# Substitutions in a nanobody against a plasmid stabilization protein

The starting design is a 122-residue nanobody that sits against a largely helical face of its target, a plasmid stabilization protein from the Bacteroidota/Chlorobiota group.

Target sequence: MTYEISFSKKAKKELFALPTQTIERIVSAIGDLAENPRPRGCKKLEASETYRIAVGDYRIIYDIADKIRIVTIIKIGHRKEVYRS

Starting nanobody: QVQLVESGGGLVQAGGSLRLSCAASGRTDSILFMAWFRRAPGKEREFVAAIWWIGGSTYYTDSVKGRFTISRDHAKNTVSLQMNSLRPEDTAVYYCAAFTVDRAKGKAGTSWGQGTRVTVSA

Structure prediction before any mutation:
């Protein structure tokens, strides 16, 4: 059963601040979350349904709402910076 | 899948304007956003502008902000790039791209047009 992919306003802006090749890789990884929102290598952040996946030096922070089958991309950024507000 | 056809390129003097168009056909319901990229001679392809298919939010690389405007026509599944105050540095082949998520297959993909050449002479 597939999930809807949604982006926060912040994540939409952050996506297009990335290098071109990184945009393509990140969109591909995000699309795969529609089929499997908890892929190998994902990490659950704290006790919430917030996860992260890695694409090279970049991290994608996302929420999973299983009951309504939505994945929401919250933040995208370099691993050294993505955890800052 | 999604097929993209660009048009509107050409030769223009510095300070001039051009309008590029990109018509999308096929599985257009899978489009997440559409974008323009460009490749100048001897350089890598770089991002220019994007528009989110739902909601219509737009994004621009810094060097084109205030000069270029991306827009879409929902009825025609067309994206346009209005390019004003053109500079020789804008000379490039411009490519339309559609980034898609196929919900039935859970797959993401990118479709690219063939490109349209823009030459800005001094």
């Amino acid at each position: 059963m597939t999930y809807e992919i949604s982006f926060s306003k912040k994540a939409k802006k952050e996506l297009f601040a990335l290098p071109t090749q990184t945009i393509e890789r990140i969109v591909s990884a995000i699309g795969d979350l529609a089929e499997n929102p908890r892929p190998r290598g994902c990490k659950k952040l704290e006790a919430s349904e917030t996860y992260r996946i890695a694409v090279g030096d970049y991290r994608i922070i996302y929420d999973i709402a299983d009951k309504i089958r939505i994945v929401t991309i919250i933040k995208i950024g370099h691993r050294k910076e993505v955890y800052r507000s | 899948q999604v097929q993209l056809v660009e048009s509107g390129g050409g030769l223009v003097q510095a300070g001039g304007s051009l309008r590029l168009s990109c018509a999308a056909s096929g599985r257009t319901d899978s489009i997440l956003f559409m974008a323009w990229f460009r490749r100048a001679p001897g350089k890598e392809r770089e991002f220019v502008a994007a528009i989110w298919w739902i909601g219509g939010s737009t994004y621009y690389t810094d060097s084109v902000k205030g000069r270029f405007t991306i827009s879409r026509d929902h009825a025609k599944n067309t994206v346009s790039l209005q390019m004003n105050s053109l500079r020789p540095e804008d000379t490039a082949v411009y490519y339309c791209a559609a980034f898609t998520v196929d919900r039935a297959k859970g797959k993401a993909g990118t479709s690219w047009g063939q490109g349209t050449r823009v030459t800005v002479s001094a």

Numbering runs sequentially along each chain, without an antibody scheme. The structures and every effect on binding described here are computed, not measured.

The binder's Phe33, Phe47, Ala50, Trp52 and Tyr59 gather around target Phe16, while its Leu32 meets target Phe7 and its Phe37 meets target Thr20. In CDR3, Phe99 lies against target Ile23, Glu24 and Val27, with Val101, Arg103 and Ala108 adding further contacts. Each round makes substitutions in the parent, the best binder design so far.

## Round 1

How does threonine in place of Ile54 affect recognition of the target?

Prediction: Recognition looks essentially the same. This CDR2 isoleucine has no steady partner, and threonine only grazes target Lys12, so the position seems too peripheral for the added polarity to matter. The parent stays.

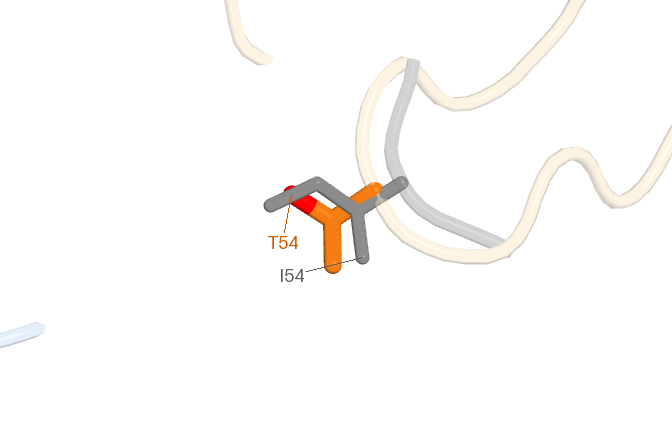
Threonine in place of Ile54, with no target residue near enough to draw; close-ups show old side chains in gray, new ones in orange and target residues in blue. Dashes in these pictures mark polar contacts in a single prediction; a bond that most other predictions lack is treated as absent in the text.

## Round 2

Evaluate aspartate in place of Ala104: better binder, worse binder, or equivalent?

Prediction: Equivalent. The CDR3 alanine brushes target Thr2, whereas aspartate finds no lasting contact. Binder Trp112 comes to rest on target Glu24 without evident benefit, and the substitution is not kept.

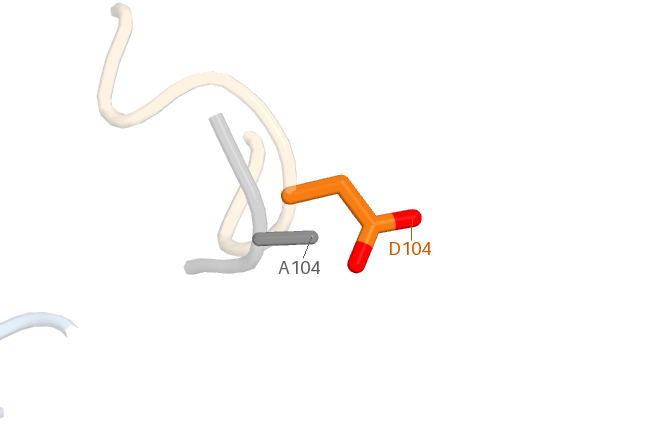
Aspartate in place of Ala104, with no target residue close enough to show.

## Round 3

Are tyrosine in place of Leu32, aspartate in place of Trp52 and glutamine in place of both Arg103 and Ala108 a gain or a loss for binding?

Prediction: Seemingly a large loss. The variant cannot be placed reliably on the target, so its contacts are unknown. Trading the Trp52 ring, which covers target Phe7, Lys12, Leu15 and Phe16, for a small charged group is a plausible cause, though not an isolated one. The parent stands.

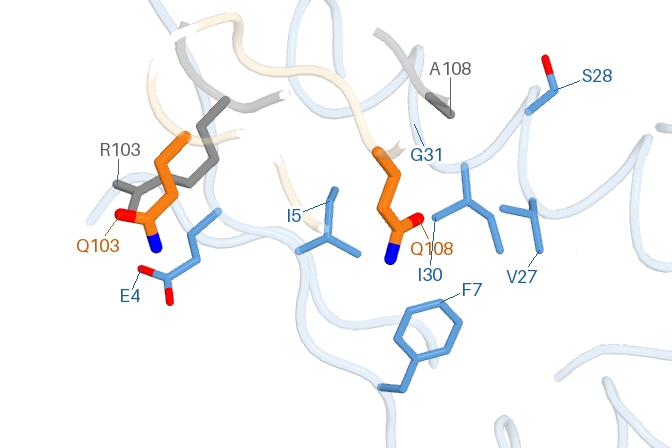
Glutamine in place of Arg103 and Ala108, near target Glu4, Phe7, Ser28 and Gly31.

## Round 4

What does lysine in place of Tyr59 do to recognition?

Prediction: Recognition suffers. The CDR2 tyrosine lies across target Lys12, Lys13 and Phe16, while lysine scarcely reaches Lys13. Losing the ring and bringing positive charge toward the target's lysines probably both hurt. Tyr59 stays.

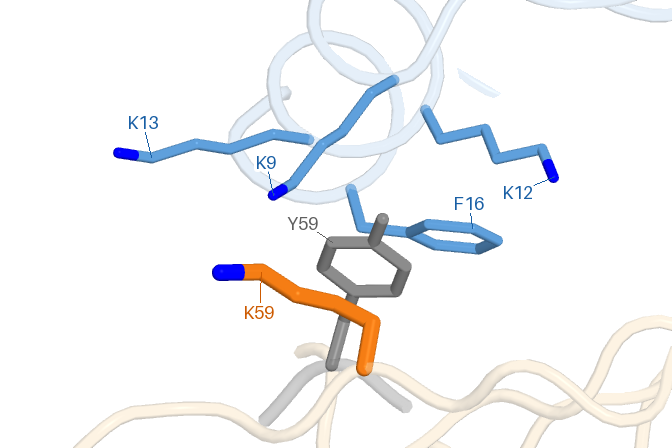
Lysine in place of Tyr59, with target Lys9, Lys12, Lys13 and Phe16.

## Round 5

With glycine in place of Ala108 and alanine in place of Thr110, is the binder better, worse, or equivalent?

Prediction: Better binder. In CDR3, position 108 trades packing against target Ser28 for light contact with Val27, Ser28 and Gly31. Ala110 settles on target Glu24, where threonine had no steady contact, and binder Trp112 joins it. Smaller side chains may let the loop fit the helix more closely, though neither substitution can be credited alone. Both carry forward.

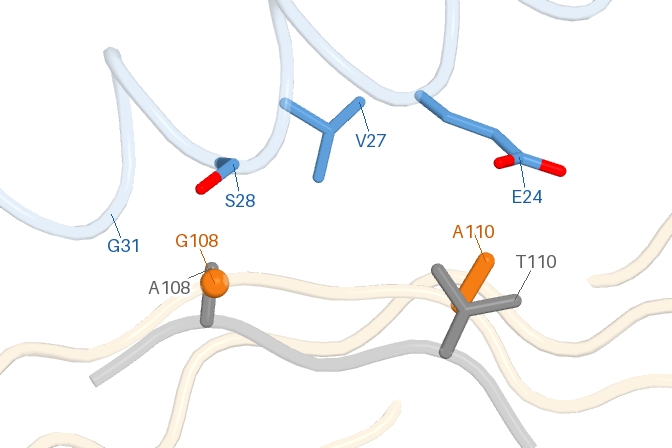
Glycine in place of Ala108 and alanine in place of Thr110, with target Glu24, Val27, Ser28 and Gly31.

## Round 6

Would you call aspartate in place of Ser57 a gain or a loss for binding?

Prediction: Seemingly a gain. The CDR2 serine only skims target Lys12, but aspartate forms a salt bridge with it, suggesting that negative charge suits this lysine-rich patch. Elsewhere, binder Gly106 gains a backbone-to-backbone hydrogen bond with target Asp32. Asp57 joins the parent.

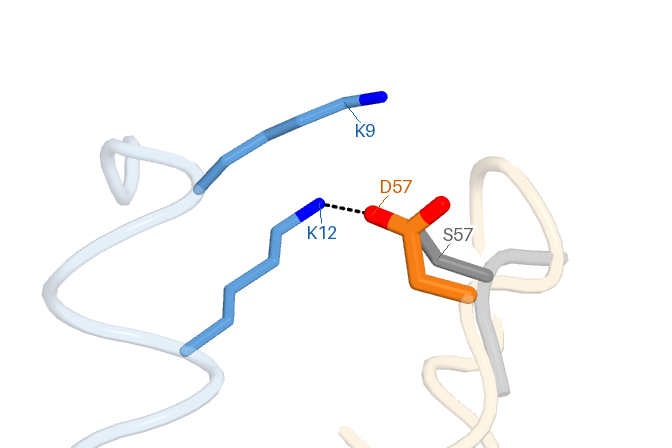
Aspartate in place of Ser57, with target Lys9 and Lys12.

## Round 7

How does recognition respond to isoleucine in place of Leu32, leucine in place of Phe33, lysine in place of Tyr59 and tyrosine in place of Phe99?

Prediction: Recognition suffers greatly. No dependable bound arrangement emerges. The original residues cover target Phe7, Leu15, Phe16, Ile23 and Val27, so much of the hydrophobic interface is altered at once. Lys59 was already unfavorable alone, but its share here is unknown. None is kept.

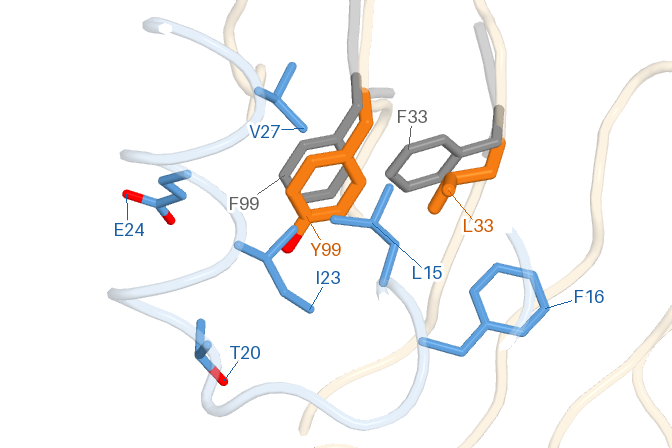
Tyrosine in place of Phe99 and leucine in place of Phe33, near target Leu15, Phe16, Ile23 and Val27.

## Round 8

Does threonine in place of Lys105 make a better, worse, or equivalent binder?

Prediction: Worse binder. Either CDR3 side chain makes only glancing contact with target Glu35, and binder Arg103 loses its packing on target Glu4. Lysine may offer some attraction to the glutamate, but the contacts do not clearly explain the result. The parent stays.

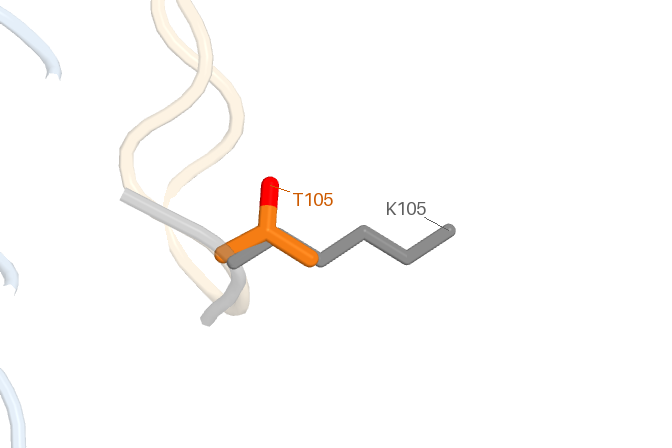
Threonine in place of Lys105, with no target residue near enough to draw.

## Round 9

Is it a gain or a loss to have phenylalanine in place of Trp52, serine in place of Arg103, arginine in place of Lys107 and alanine in place of Gly108?

Prediction: Seemingly a loss. The smaller ring at 52 no longer reaches target Leu15, Ser103 touches target Thr2 without the earlier hydrogen bond, and Arg107 has no steady partner. Ala108 rests on target Ser28 and Gly31, but binder Gly106, Ala110 and Trp112 all lose contacts. The cost may be shared, and the set is dropped.

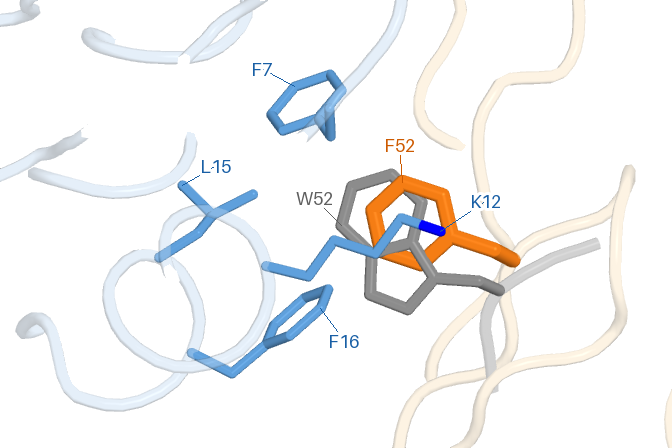
Phenylalanine in place of Trp52, with target Phe7, Lys12, Leu15 and Phe16.

## Round 10

What happens to recognition with serine in place of Asp57, threonine in place of Arg103, alanine in place of Gly108 and aspartate in place of Ala110?

Prediction: Recognition suffers. The salt bridge to target Lys12 and the hydrogen bond to target Thr2 disappear. Position 110 leaves target Glu24, perhaps through charge repulsion. Ala108 meets target Gly31, while binder Phe99 and Val101 lose packing. No single cause is isolated, and the parent stands.

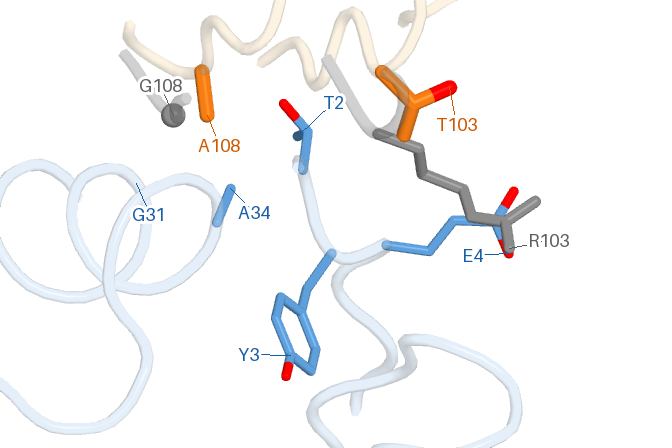
Threonine in place of Arg103 and alanine in place of Gly108, near target Thr2, Glu4 and Gly31, with the old binder laid onto the new pose.

## Round 11

Evaluate threonine in place of Lys107: better, worse, or equivalent?

Prediction: Equivalent. Both residues merely brush target Gly31, so the length and charge of this CDR3 lysine appear to add little. The parent keeps Lys107.

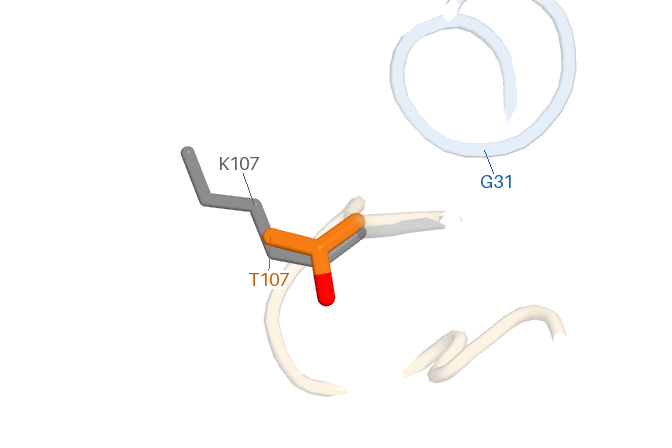
Threonine in place of Lys107, beside target Gly31.

## Round 12

Is asparagine in place of Phe99 a gain or a loss for binding?

Prediction: Seemingly a large loss. Phenylalanine spans target Ile23, Glu24 and Val27, whereas asparagine reaches only Val27. Binder Trp112 also parts from target Thr20. A short polar amide probably cannot replace a broad ring on this largely hydrophobic stretch of helix. Phe99 stays.

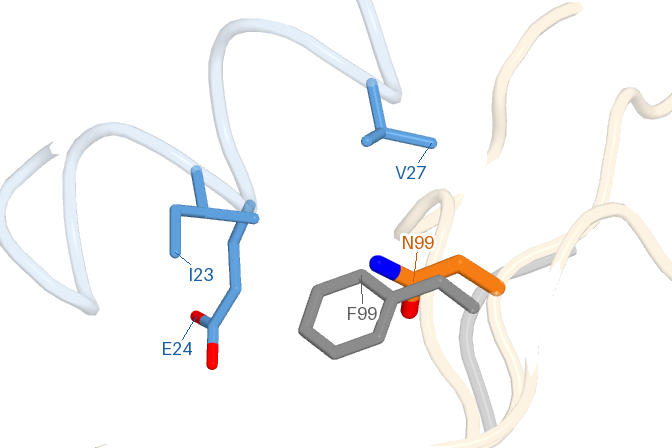
Asparagine in place of Phe99, with target Ile23, Glu24 and Val27.

## Round 13

How is recognition affected by arginine in place of Phe99, serine in place of Val101, histidine in place of Gly106 and tryptophan in place of Gly109?

Prediction: Recognition suffers greatly. Arg99 retains only target Val27, position 101 shifts from target Gly31 to Glu4, and His106 lacks the backbone bond to target Asp32. New contacts, including Trp109 on target Val27 and a salt bridge from binder Arg45 to target Glu24, do not compensate. Round 12 makes the loss of Phe99 a likely contributor. None carries forward.

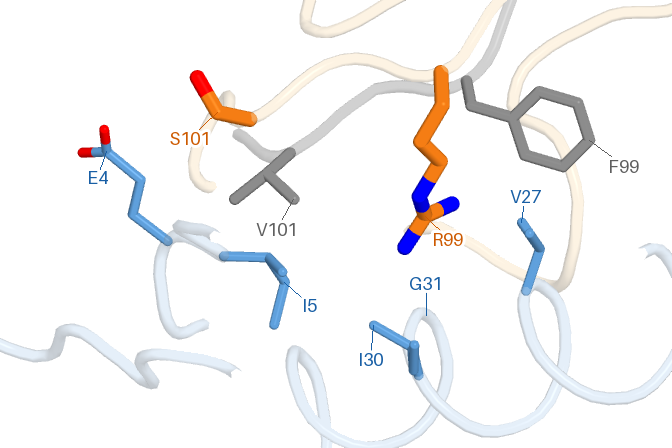
Arginine in place of Phe99 and serine in place of Val101, near target Glu4, Val27 and Gly31, with the old binder laid onto the new pose.

## Round 14

Do valine in place of Leu32 and lysine in place of Gly106 give a better, worse, or equivalent binder?

Prediction: A far worse binder. Val32 still meets target Phe7, while position 106 exchanges its backbone bond with target Asp32 for packing against Glu35. Although the framework gains contacts, binder Phe99 leaves target Ile23 and Glu24 for Phe7, and binder Val101 leaves target Gly31. This suggests a poorer seating of CDR3, which either substitution could cause. The parent stays.

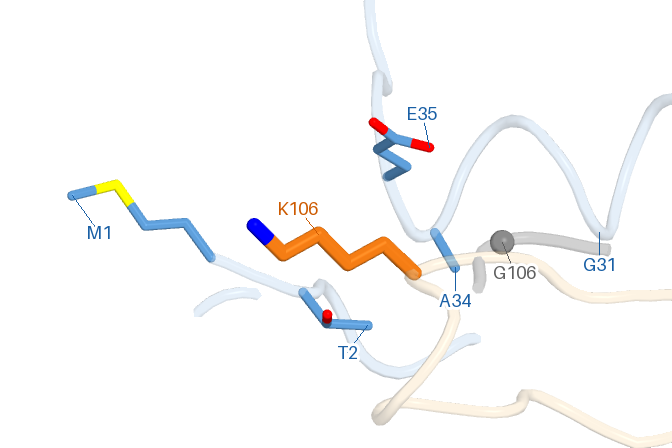
Lysine in place of Gly106, near target Thr2, Gly31, Ala34 and Glu35.

## Round 15

Would lysine in place of Arg103 with aspartate in place of Gly108 be a gain or a loss?

Prediction: Seemingly a loss. Position 103 moves from target Thr2 and Glu4 to the helix, gaining a hydrogen bond to Ser28 and a salt bridge with Asp32. Asp108 only grazes target Ser28, and binder Gly106 loses its backbone bond. The new polar contacts may not repay the rearrangement. Neither substitution is kept.

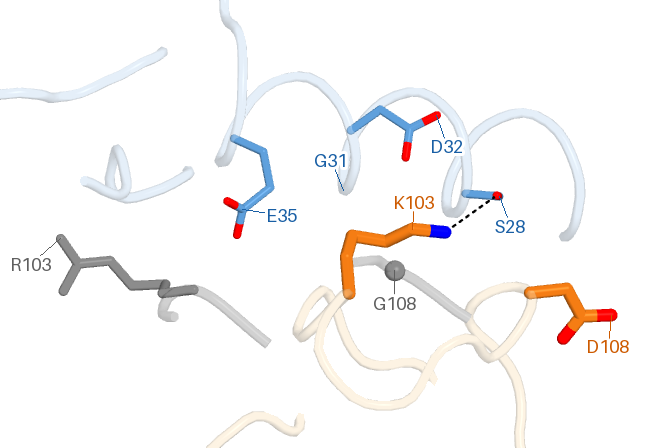
Lysine in place of Arg103 and aspartate in place of Gly108, near target Ser28, Gly31, Asp32 and Glu35, with the old binder laid onto the new pose.

## Round 16

What is the effect on recognition of isoleucine in place of Val101, serine in place of Asp102, threonine in place of Lys105 and glutamate in place of Gly109?

Prediction: Recognition improves. The larger Ile101 keeps target Gly31 and also reaches Val27. Position 102 still has no steady partner, and 105 and 109 still only skim the target. Binder Arg103 loses target Glu4, and Gly106 loses its bond to target Asp32. Added hydrophobic packing is a plausible but unisolated explanation. All four carry forward, including Thr105, which was unfavorable alone.

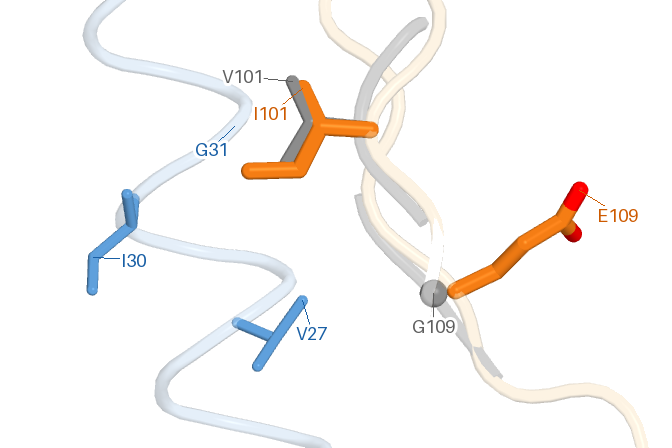
Isoleucine in place of Val101 and glutamate in place of Gly109, with target Val27, Ile30 and Gly31.

## Round 17

Evaluate leucine in place of Arg103 with arginine in place of Gly106: better, worse, or equivalent?

Prediction: Equivalent. Leu103 rests against target Thr2 without the backbone hydrogen bond. Arg106 replaces glycine's faint contacts with a salt bridge to target Glu35, and binder Ile101 picks up target Ile30. Gains and losses may cancel, and the parent stands.

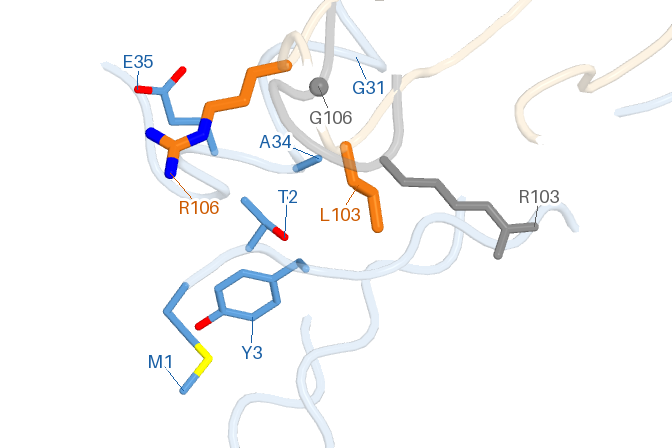
Arginine in place of Gly106 and leucine in place of Arg103, near target Thr2, Ala34 and Glu35.

## Round 18

Does binding gain or lose from leucine in place of Trp52, valine in place of Tyr59, histidine in place of Phe99 and alanine in place of Gly106?

Prediction: Seemingly a large loss. The variant has no trustworthy placement from which to read contacts. Shrinking the aromatic residues that cover target Phe7, Phe16 and Val27 probably removes too much packing, though the separate effects are unknown. The set is dropped.

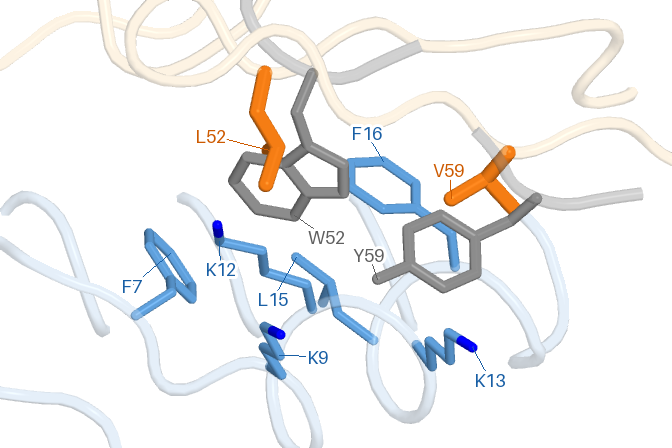
Leucine in place of Trp52 and valine in place of Tyr59, near target Phe7, Lys12, Leu15 and Phe16.

## What the target wants from a binder

The best design comes from round 16 and is predicted to bind far better than the start. It carries Asp57, Ile101, Ser102, Thr105, Gly108, Glu109 and Ala110, and its interface is modelled with confidence.

Final nanobody: QVQLVESGGGLVQAGGSLRLSCAASGRTDSILFMAWFRRAPGKEREFVAAIWWIGGDTYYTDSVKGRFTISRDHAKNTVSLQMNSLRPEDTAVYYCAAFTISRATGKGEASWGQGTRVTVSA

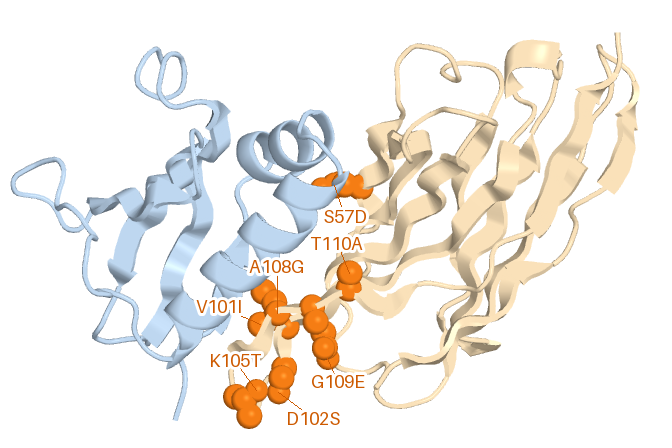
The whole final complex, with the target pale blue, the binder pale orange and side chains that differ from the start as orange spheres.

The predictions favor an aromatic core, with binder Phe33, Phe47, Trp52 and Tyr59 around target Phe16, and binder Phe99 across target Ile23, Glu24 and Val27. Single substitutions support Tyr59 and Phe99, while the case for the others rests on contacts or combined changes. Beside this core, they favor an aspartate at binder position 57 to pair with target Lys12.

Along the target helix from Glu24 to Gly31, they favor small binder residues at 108 and 110 and a hydrophobic isoleucine at 101, although each arrived with other substitutions. Binder positions 54, 104 and 107 tolerate the single changes tried.

The predictions argue against replacing core rings with small or charged side chains, adding positive charge beside target Lys12 and Lys13, and accepting a new salt bridge at the expense of Phe99's packing against the helix.